# Substitutions in a nanobody designed against GDSL esterase/lipase 2-like

Target (GDSL esterase/lipase 2-like, from fabids): MNGGRKFGFLGLWNSGCLPASRAHSEDGSCLEEASFLTKLHNKQLSLVLQKLEKQLQGFKYSYTNSYDFITHMTHNPSKYGFKEGKMACCGSGAYRGINSCGGKRGIDNYELCENPNEYVFIDYLHLSERANQFFAHQMWSGNLSVTWPHNLRTLFAVL

Starting nanobody binder (numbered sequentially): QVQLVESGGGLVQAGGSLRLSCAASGRTSSIYVMGWFRQAQGKEREFVATIYRIGGITYYTNSVKGRFTISRDDATNTVYLQMNSLKPEDTAIYYCAASSRPLLLLFFLDEEYDYWGQGTQVTVSS

Predicted starting complex, target first:
Amino acid sequence: MNGGRKFGFLGLWNSGCLPASRAHSEDGSCLEEASFLTKLHNKQLSLVLQKLEKQLQGFKYSYTNSYDFITHMTHNPSKYGFKEGKMACCGSGAYRGINSCGGKRGIDNYELCENPNEYVFIDYLHLSERANQFFAHQMWSGNLSVTWPHNLRTLFAVL
Amino acid sequence: QVQLVESGGGLVQAGGSLRLSCAASGRTSSIYVMGWFRQAQGKEREFVATIYRIGGITYYTNSVKGRFTISRDDATNTVYLQMNSLKPEDTAIYYCAASSRPLLLLFFLDEEYDYWGQGTQVTVSS
Repeated sequence: MNGGRKFGFLGLWNSGCLPASRAHSEDGSCLEEASFLTKLHNKQLSLVLQKLEKQLQGFKYSYTNSYDFITHMTHNPSKYGFKEGKMACCGSGAYRGINSCGGKRGIDNYELCENPNEYVFIDYLHLSERANQFFAHQMWSGNLSVTWPHNLRTLFAVL
Repeated sequence: QVQLVESGGGLVQAGGSLRLSCAASGRTSSIYVMGWFRQAQGKEREFVATIYRIGGITYYTNSVKGRFTISRDDATNTVYLQMNSLKPEDTAIYYCAASSRPLLLLFFLDEEYDYWGQGTQVTVSS
């Protein structure tokens, strides 16, 4: 049994474009500072994985470029059947980005959208279930522009 | 298991300066990010500045850029906030905060910080 040698890795998505980050931004644009930190993390993770692949016999992995995929989804929501790529379905304040539903930190009032399936984000920090489904399909069977050097299907079935 | 103790608060006239210190003790080898938040009377606690151990990267809220400088002494696990050109709007309780995450992505959210000090009052008079 060769358990534990095949690993799936996710890059972090563009945290600067989360509703929480837009609410923190002066003009509601993606917060460049948070996006920079995310890119730095993803670059270092990618380099480490490439090094491990060369140094460790039998190490195999799938890396999904969550950053670019989710960024494209938030900037082009209609291409994925969403109506809203910036604002959360539930929360308070600008972009519903101050908190989640359920009143954390003493905040009991929140707005809730009518149809969560029209939103990329369910709350200030999280993708909607439908957005997660799109993302999961990319991890499983995405091409080399999104998932490399193997998607999860290839990693599990071939290697 | 990390304790944070702030010092250096007090009363100062507008245009003046103060230097806040935050000494970390306990299992400090796991602290990678430290920062400052402030809370004015009747307002939500807000982000002021943060400094990362790796690379010395710093971030500031816009209202303090150019006036405040965060710095860190890794040997003593102490973070400083040099506050220049103080304004009455800077009046608040200043809290030191720390995170054990090597990279804190949402540095402006106070729920992302694991450890907090008790706060030190800064009062800027006109």

All structures and effects on binding were computed predictions, not measurements.

## p.Leu109Phe

Adding p.Leu109Phe was predicted to make binding much weaker. Leu109, in the binder's CDR3 loop, had only grazed target Leu125, and the variant could not be placed reliably on the target. A rigid ring may have been hard to accommodate, but so slight a contact did not explain the loss.

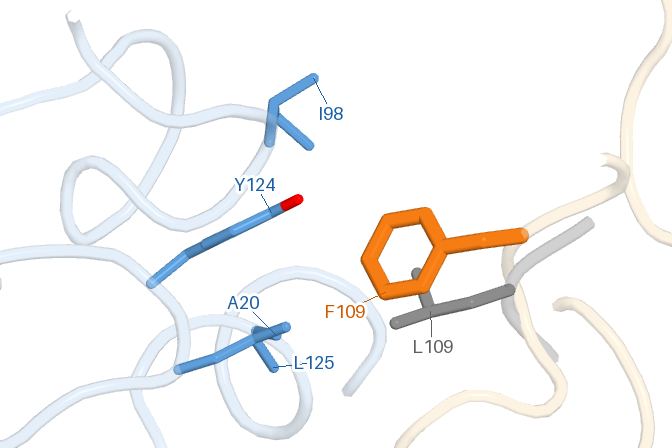
p.Leu109Phe near target Tyr124 and Leu125, with the old side chain gray, the new one orange and target residues blue. Only one of the repeated predictions is pictured each time, with dashes for its possible hydrogen bonds; only those that persist from model to model count as bonds in the text.

## p.Phe108Ser + p.Leu109Asp

Given p.Phe108Ser + p.Leu109Asp, the binder was expected to bind far worse, and no dependable pose emerged. Phe108 of CDR3 had nestled against target Ala20, Ser21, His24 and Leu31. Serine probably could not cover this patch, while aspartate brought a charge near target Leu125. Either could have been responsible.

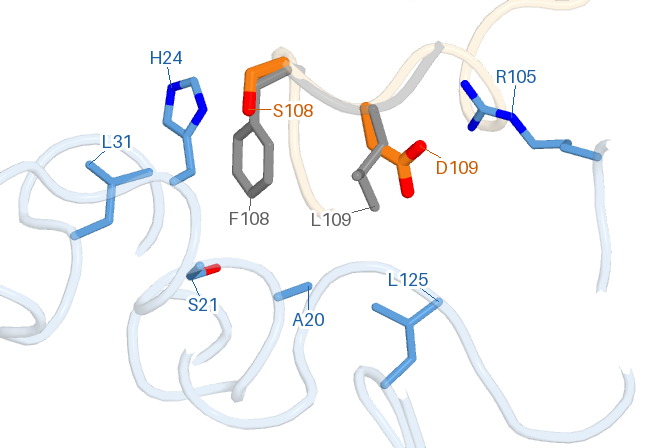
p.Phe108Ser + p.Leu109Asp laid onto the parent's pose, with target Ala20, Ser21, His24, Leu31 and Leu125.

## p.Leu105Met

Relative to the parent, p.Leu105Met was predicted to bind better, and it was carried forward. Leu105 of CDR3 had touched target Leu12 and Leu37, whereas Met105 made a backbone hydrogen bond to target Ser15. Binder Leu106 also reached Ser15, and binder Tyr59 gained a hydrogen bond to the backbone of target Glu33. Because a backbone bond does not require methionine, the benefit may have reflected how the loop settled.

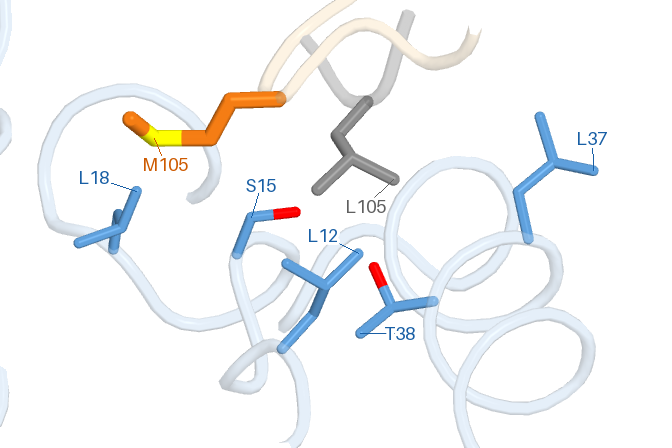
p.Leu105Met with target Leu12, Ser15 and Leu37.

## p.Tyr52Asn + p.Leu103Glu + p.Leu106Tyr

With p.Tyr52Asn + p.Leu103Glu + p.Leu106Tyr in place, the binder fell far below the parent in predicted binding and lacked a reliable pose. Tyr52 of CDR2 had rested on target Leu37. In CDR3, Leu103 had met target Leu37 and His41, and Leu106 had met target Ser15 and Leu18. Polar groups plausibly suited the Leu37 surface poorly, although the three effects could not be separated.

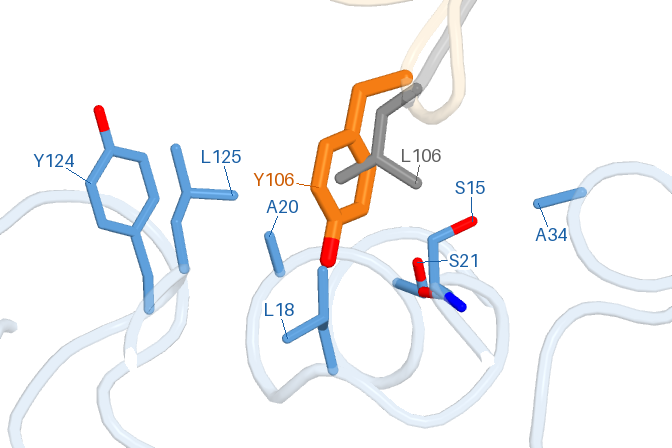
p.Leu106Tyr laid onto the parent's pose, with target Ser15 and Leu18.

## p.Leu103Tyr + p.Phe108Leu

The predicted affinity of p.Leu103Tyr + p.Phe108Leu showed a large decline. Binder Tyr103 kept target His41 but exchanged Leu37 for Leu12. Binder Leu108 held target His24 and Leu31 but lost Ala20 and Ser21, suggesting that leucine covered the patch incompletely. Hydrogen bonds from binder Tyr59 to target Glu33 and from framework Asn62 to target Glu26 also disappeared.

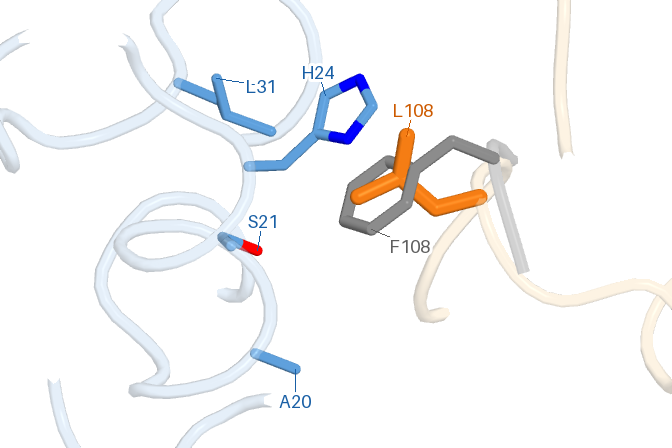
p.Phe108Leu with target Ala20, Ser21, His24 and Leu31.

## p.Tyr52Lys + p.Phe107Trp + p.Phe108Gln

Introducing p.Tyr52Lys + p.Phe107Trp + p.Phe108Gln was expected to weaken binding greatly, and the modelled placement was uncertain. Polar side chains replaced the binder rings facing target Leu37 and the patch around target His24. CDR3 Phe107, which had lain against target Leu31 and Glu33, became bulkier. Lost packing or crowding could each have contributed.

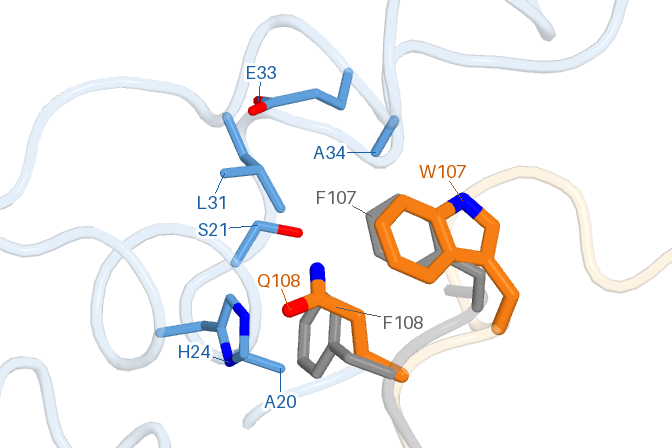
p.Phe108Gln and p.Phe107Trp laid onto the parent's pose, with target His24, Leu31 and Glu33.

## p.Tyr52Glu + p.Tyr59Leu + p.Leu109Ala

When given p.Tyr52Glu + p.Tyr59Leu + p.Leu109Ala, the binder was predicted to bind much worse, with no trustworthy pose. Both CDR2 tyrosines had contacted target Leu37, and Tyr59 had also packed against and hydrogen-bonded to target Glu33. Binder Leu109 had leaned on target Leu125. Together, the substitutions probably removed too much nonpolar surface.

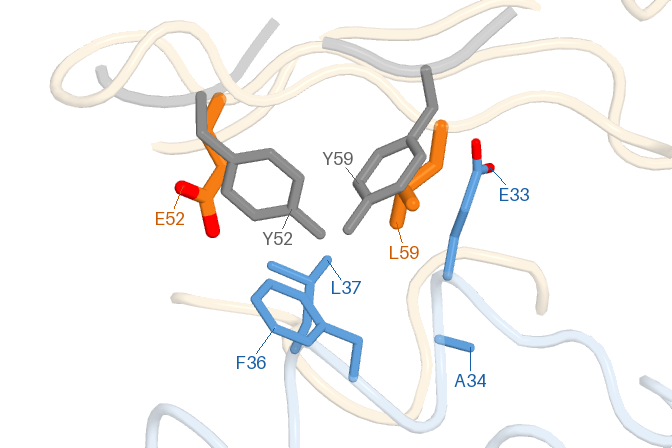
p.Tyr59Leu and p.Tyr52Glu with target Glu33 and Leu37.

## p.Ile57Lys + p.Tyr59Phe

Compared with the parent, p.Ile57Lys + p.Tyr59Phe was computed to bind far worse. Ile57 of CDR2 had brushed target Leu37, whereas lysine found no stable partner. Binder Phe59 still met target Glu33 and Leu37 but lacked the hydroxyl for hydrogen bonding. Binder Met105 gained target Leu12 and Leu37, while the contacts with target Ser15 and the hydrogen bond to target Glu26 were lost. Lysine may have been ill suited to this nonpolar edge, but it was not tested alone.

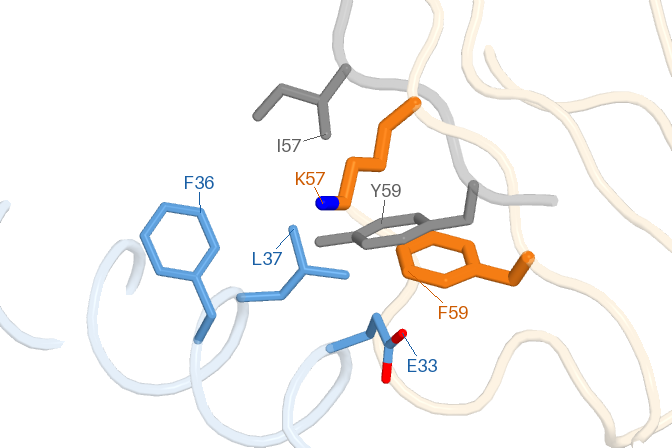
p.Tyr59Phe + p.Ile57Lys with target Glu33, Phe36 and Leu37.

## p.Leu103Tyr

With p.Leu103Tyr alone, the binder underperformed the parent in predicted binding. Tyr103 retained target Leu37 and His41, and binder Met105 gained target Trp13, so the contacts offered no clear explanation. The decline was smaller than with p.Leu103Tyr + p.Phe108Leu, implying that the substitution at 108 had carried a cost of its own.

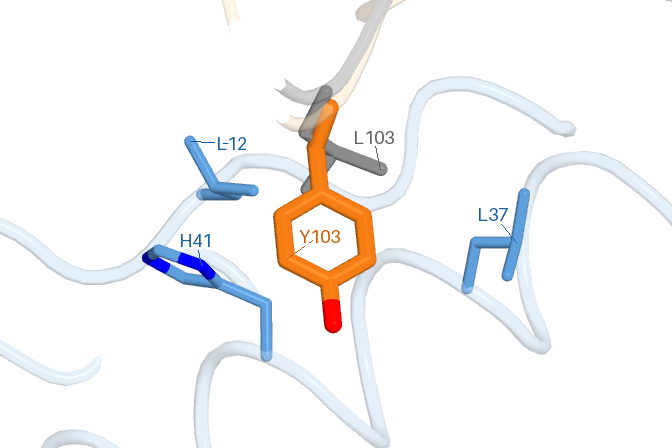
p.Leu103Tyr with target Leu12, Leu37 and His41.

## p.Ile57Leu + p.Tyr59Phe + p.Glu111Val

Predicted affinity improved with p.Ile57Leu + p.Tyr59Phe + p.Glu111Val, and this variant became the parent. Binder Leu57 reached target Phe36, and Phe59 kept its packing on target Glu33 and Leu37 without the hydrogen bond. In CDR3, Val111 gave up glutamate's hydrogen bond to target Tyr124 and merely skimmed target Arg105.

Binder Leu103 gained target Leu40, and Met105 gained target Leu12 and Leu37, while the contacts with target Ser15 vanished. Broader hydrophobic packing may have outweighed the lost polar bonds. No single substitution could be credited, but Phe59 was tolerable here, casting more suspicion on Lys57 in the earlier pair.

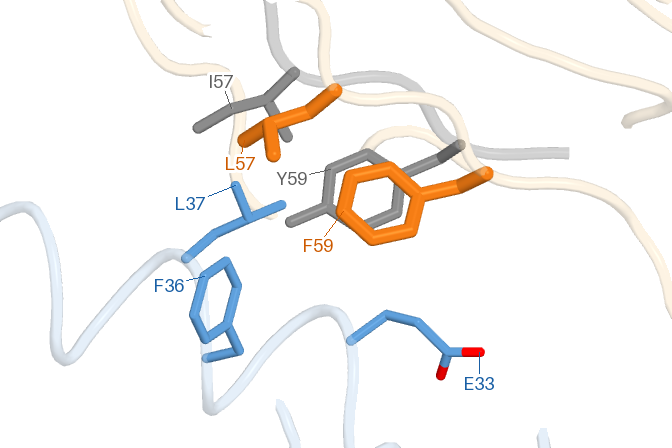
p.Tyr59Phe and p.Ile57Leu with target Glu33, Phe36 and Leu37.

## p.Phe108Thr

Adding p.Phe108Thr was predicted to weaken binding sharply, and it left no credible pose. This variant isolated the binder ring that had covered target Ala20, Ser21, His24 and Leu31. A short, polar side chain presumably could not span that surface.

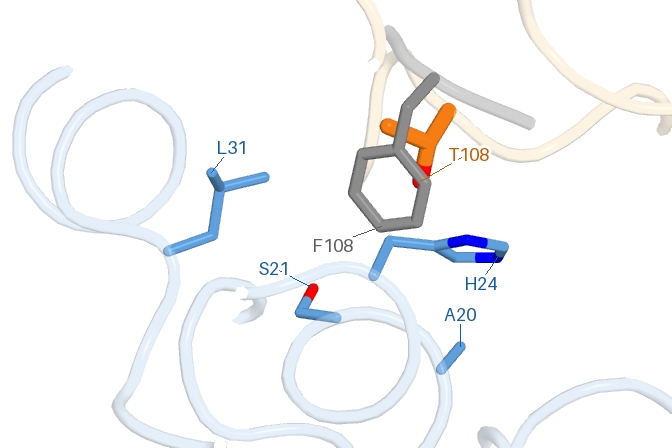
p.Phe108Thr with target Ala20, Ser21, His24 and Leu31.

## p.Leu103Phe + p.Met105Leu + p.Asp110Glu

Given p.Leu103Phe + p.Met105Leu + p.Asp110Glu, the binder was expected to bind worse. Phe103 kept target His41 but lost Leu40. Binder Met105 had touched target Leu12, Leu37, Thr38 and His41, whereas Leu105 packed against target Ser15 and made a backbone hydrogen bond to it. Binder Leu106 also regained Ser15. In CDR3, Glu110 did not sustain aspartate's salt bridge with target Arg105. Returning to Ser15 apparently did not offset these losses.

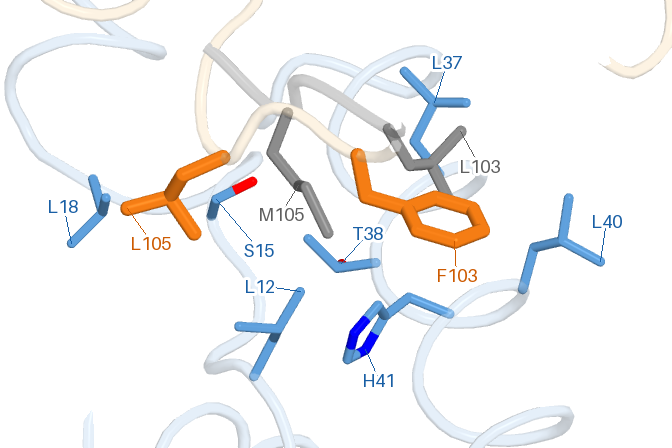
p.Met105Leu and p.Leu103Phe with target Ser15, Leu37, Leu40 and His41.

## p.Leu103Asn + p.Phe108Trp + p.Leu109Arg

Relative to the parent, p.Leu103Asn + p.Phe108Trp + p.Leu109Arg was predicted to bind about the same, and it was not retained. Binder Asn103 traded packing on target Leu40 and His41 for a hydrogen bond to His41. Trp108 kept target Ser21, His24 and Leu31 but not Ala20, suggesting that another large ring could serve. Arg109 moved from target Leu125 to Tyr124, close to the like charge of target Arg105. Binder Met105 and Leu106 lost target Leu12 and Leu18, respectively. Gains and losses may have cancelled.

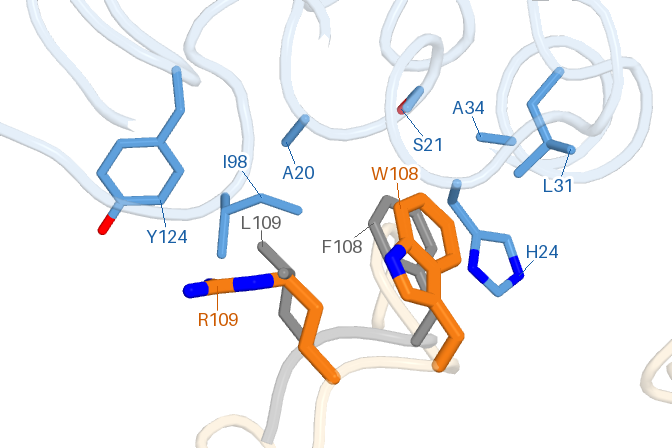
p.Phe108Trp and p.Leu109Arg with target Ser21, His24, Leu31 and Tyr124.

## p.Phe108Val + p.Leu109Gly

With p.Phe108Val + p.Leu109Gly in place, the binder greatly underperformed the parent in predicted binding and could not be positioned with confidence. Valine, though nonpolar, was probably too short for the patch around target His24. Glycine removed the side chain facing target Leu125 and may also have loosened the loop.

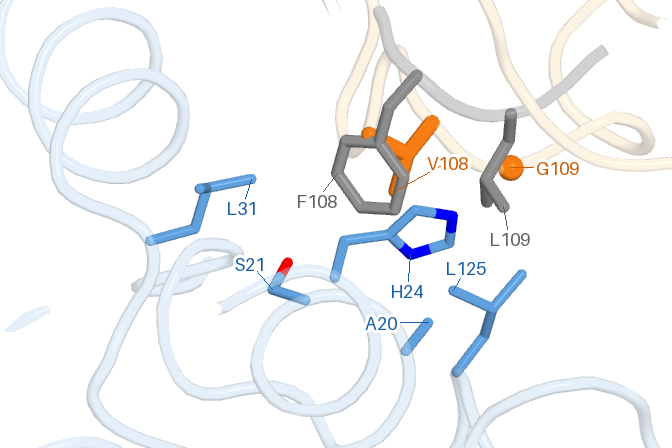
p.Phe108Val + p.Leu109Gly with target Ala20, Ser21, His24, Leu31 and Leu125.

## p.Met105Val + p.Val111Glu

The predicted affinity of p.Met105Val + p.Val111Glu improved on the parent's, and both substitutions were kept. Binder Val105 gave up target Leu12 and His41, held Leu37 and Thr38, and added Ala34, suggesting a compact fit against that helix. The restored Glu111 replaced a glancing contact with a salt bridge to target Lys104 and a hydrogen bond to target Tyr124. Either change, or both, could have supplied the gain.

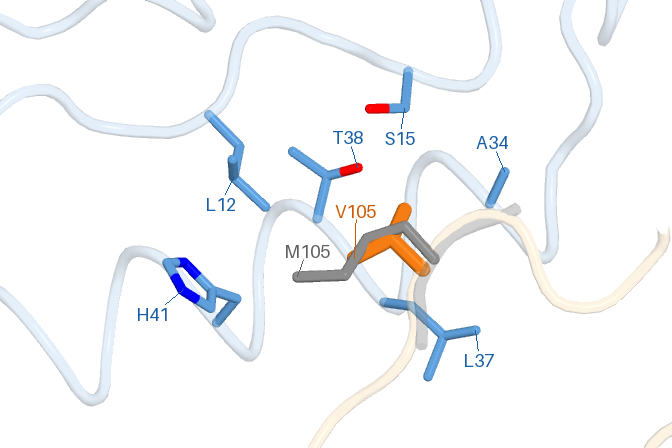
p.Met105Val with target Ala34, Leu37 and Thr38.

## p.Asp110Ser

Adding p.Asp110Ser was expected to make little difference to binding, and the parent was retained. In this parent, binder Asp110 no longer engaged target Arg105, and serine likewise made no lasting contact. The charge therefore appeared dispensable in this background.

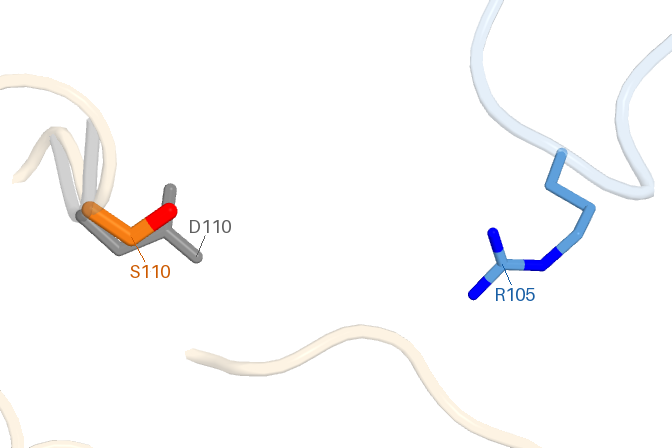
p.Asp110Ser with target Arg105.

## p.Tyr52Val + p.Leu104Asn

When given p.Tyr52Val + p.Leu104Asn, the binder was predicted to bind far worse. Val52 lost tyrosine's contact with target Leu37, while CDR3 position 104 only grazed Leu37 before and after. Binder Val105 gained target Leu12, and Phe107 gained target Ala34. Loss of the ring was the more visible cause, although Asn104 could have altered the loop.

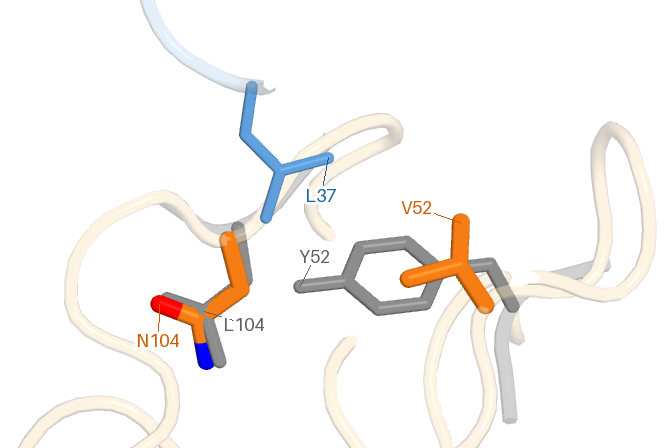
p.Tyr52Val + p.Leu104Asn with target Leu37.

## Final design and target preferences

The best design came from the p.Met105Val + p.Val111Glu variant and differed from the start by p.Ile57Leu + p.Tyr59Phe + p.Leu105Val. It was predicted to bind far better than the start, with a confidently modelled interface.

Final binder: QVQLVESGGGLVQAGGSLRLSCAASGRTSSIYVMGWFRQAQGKEREFVATIYRIGGLTFYTNSVKGRFTISRDDATNTVYLQMNSLKPEDTAIYYCAASSRPLLVLFFLDEEYDYWGQGTQVTVSS

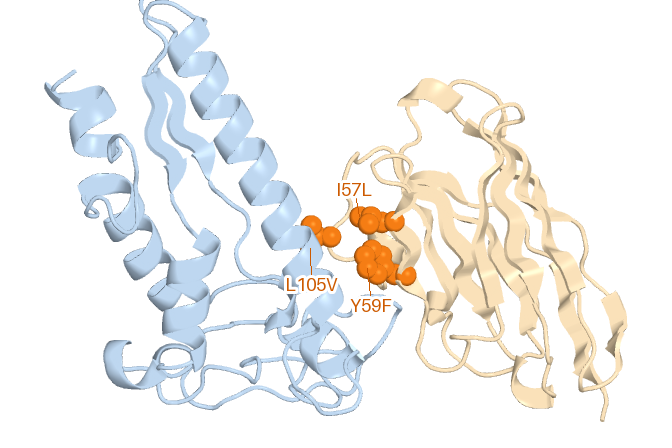
The whole final complex, with the target pale blue, the binder pale orange and side chains that differ from the start as orange spheres.

The predictions favored a large aromatic side chain at binder position 108, against target Ala20, Ser21, His24 and Leu31. Phenylalanine persisted, and tryptophan was tolerated in one combination. They also favored nonpolar coverage of the target surface from Glu33 to His41, centered on Leu37. Binder Tyr52, Phe59 and Phe107 supplied rings there, and Leu103 and Val105 supplied aliphatic packing. Binder Leu106 and Leu109 extended the interface to target Leu18 and Leu125.

The favored design also paired binder Asn62 with target Glu26, binder Lys65 with target Glu33, and binder Glu111 with target Lys104 and Tyr124. Hydrogen bonds to target Ser15 and the Glu33 backbone proved dispensable.

Single substitutions argued against threonine at binder position 108, phenylalanine at 109 and tyrosine at 103. Less certainly, because they were tested only in combinations, the predictions disfavored other nonaromatic residues at 108, replacement of Tyr52, lysine at 57, and small or acidic residues at 109.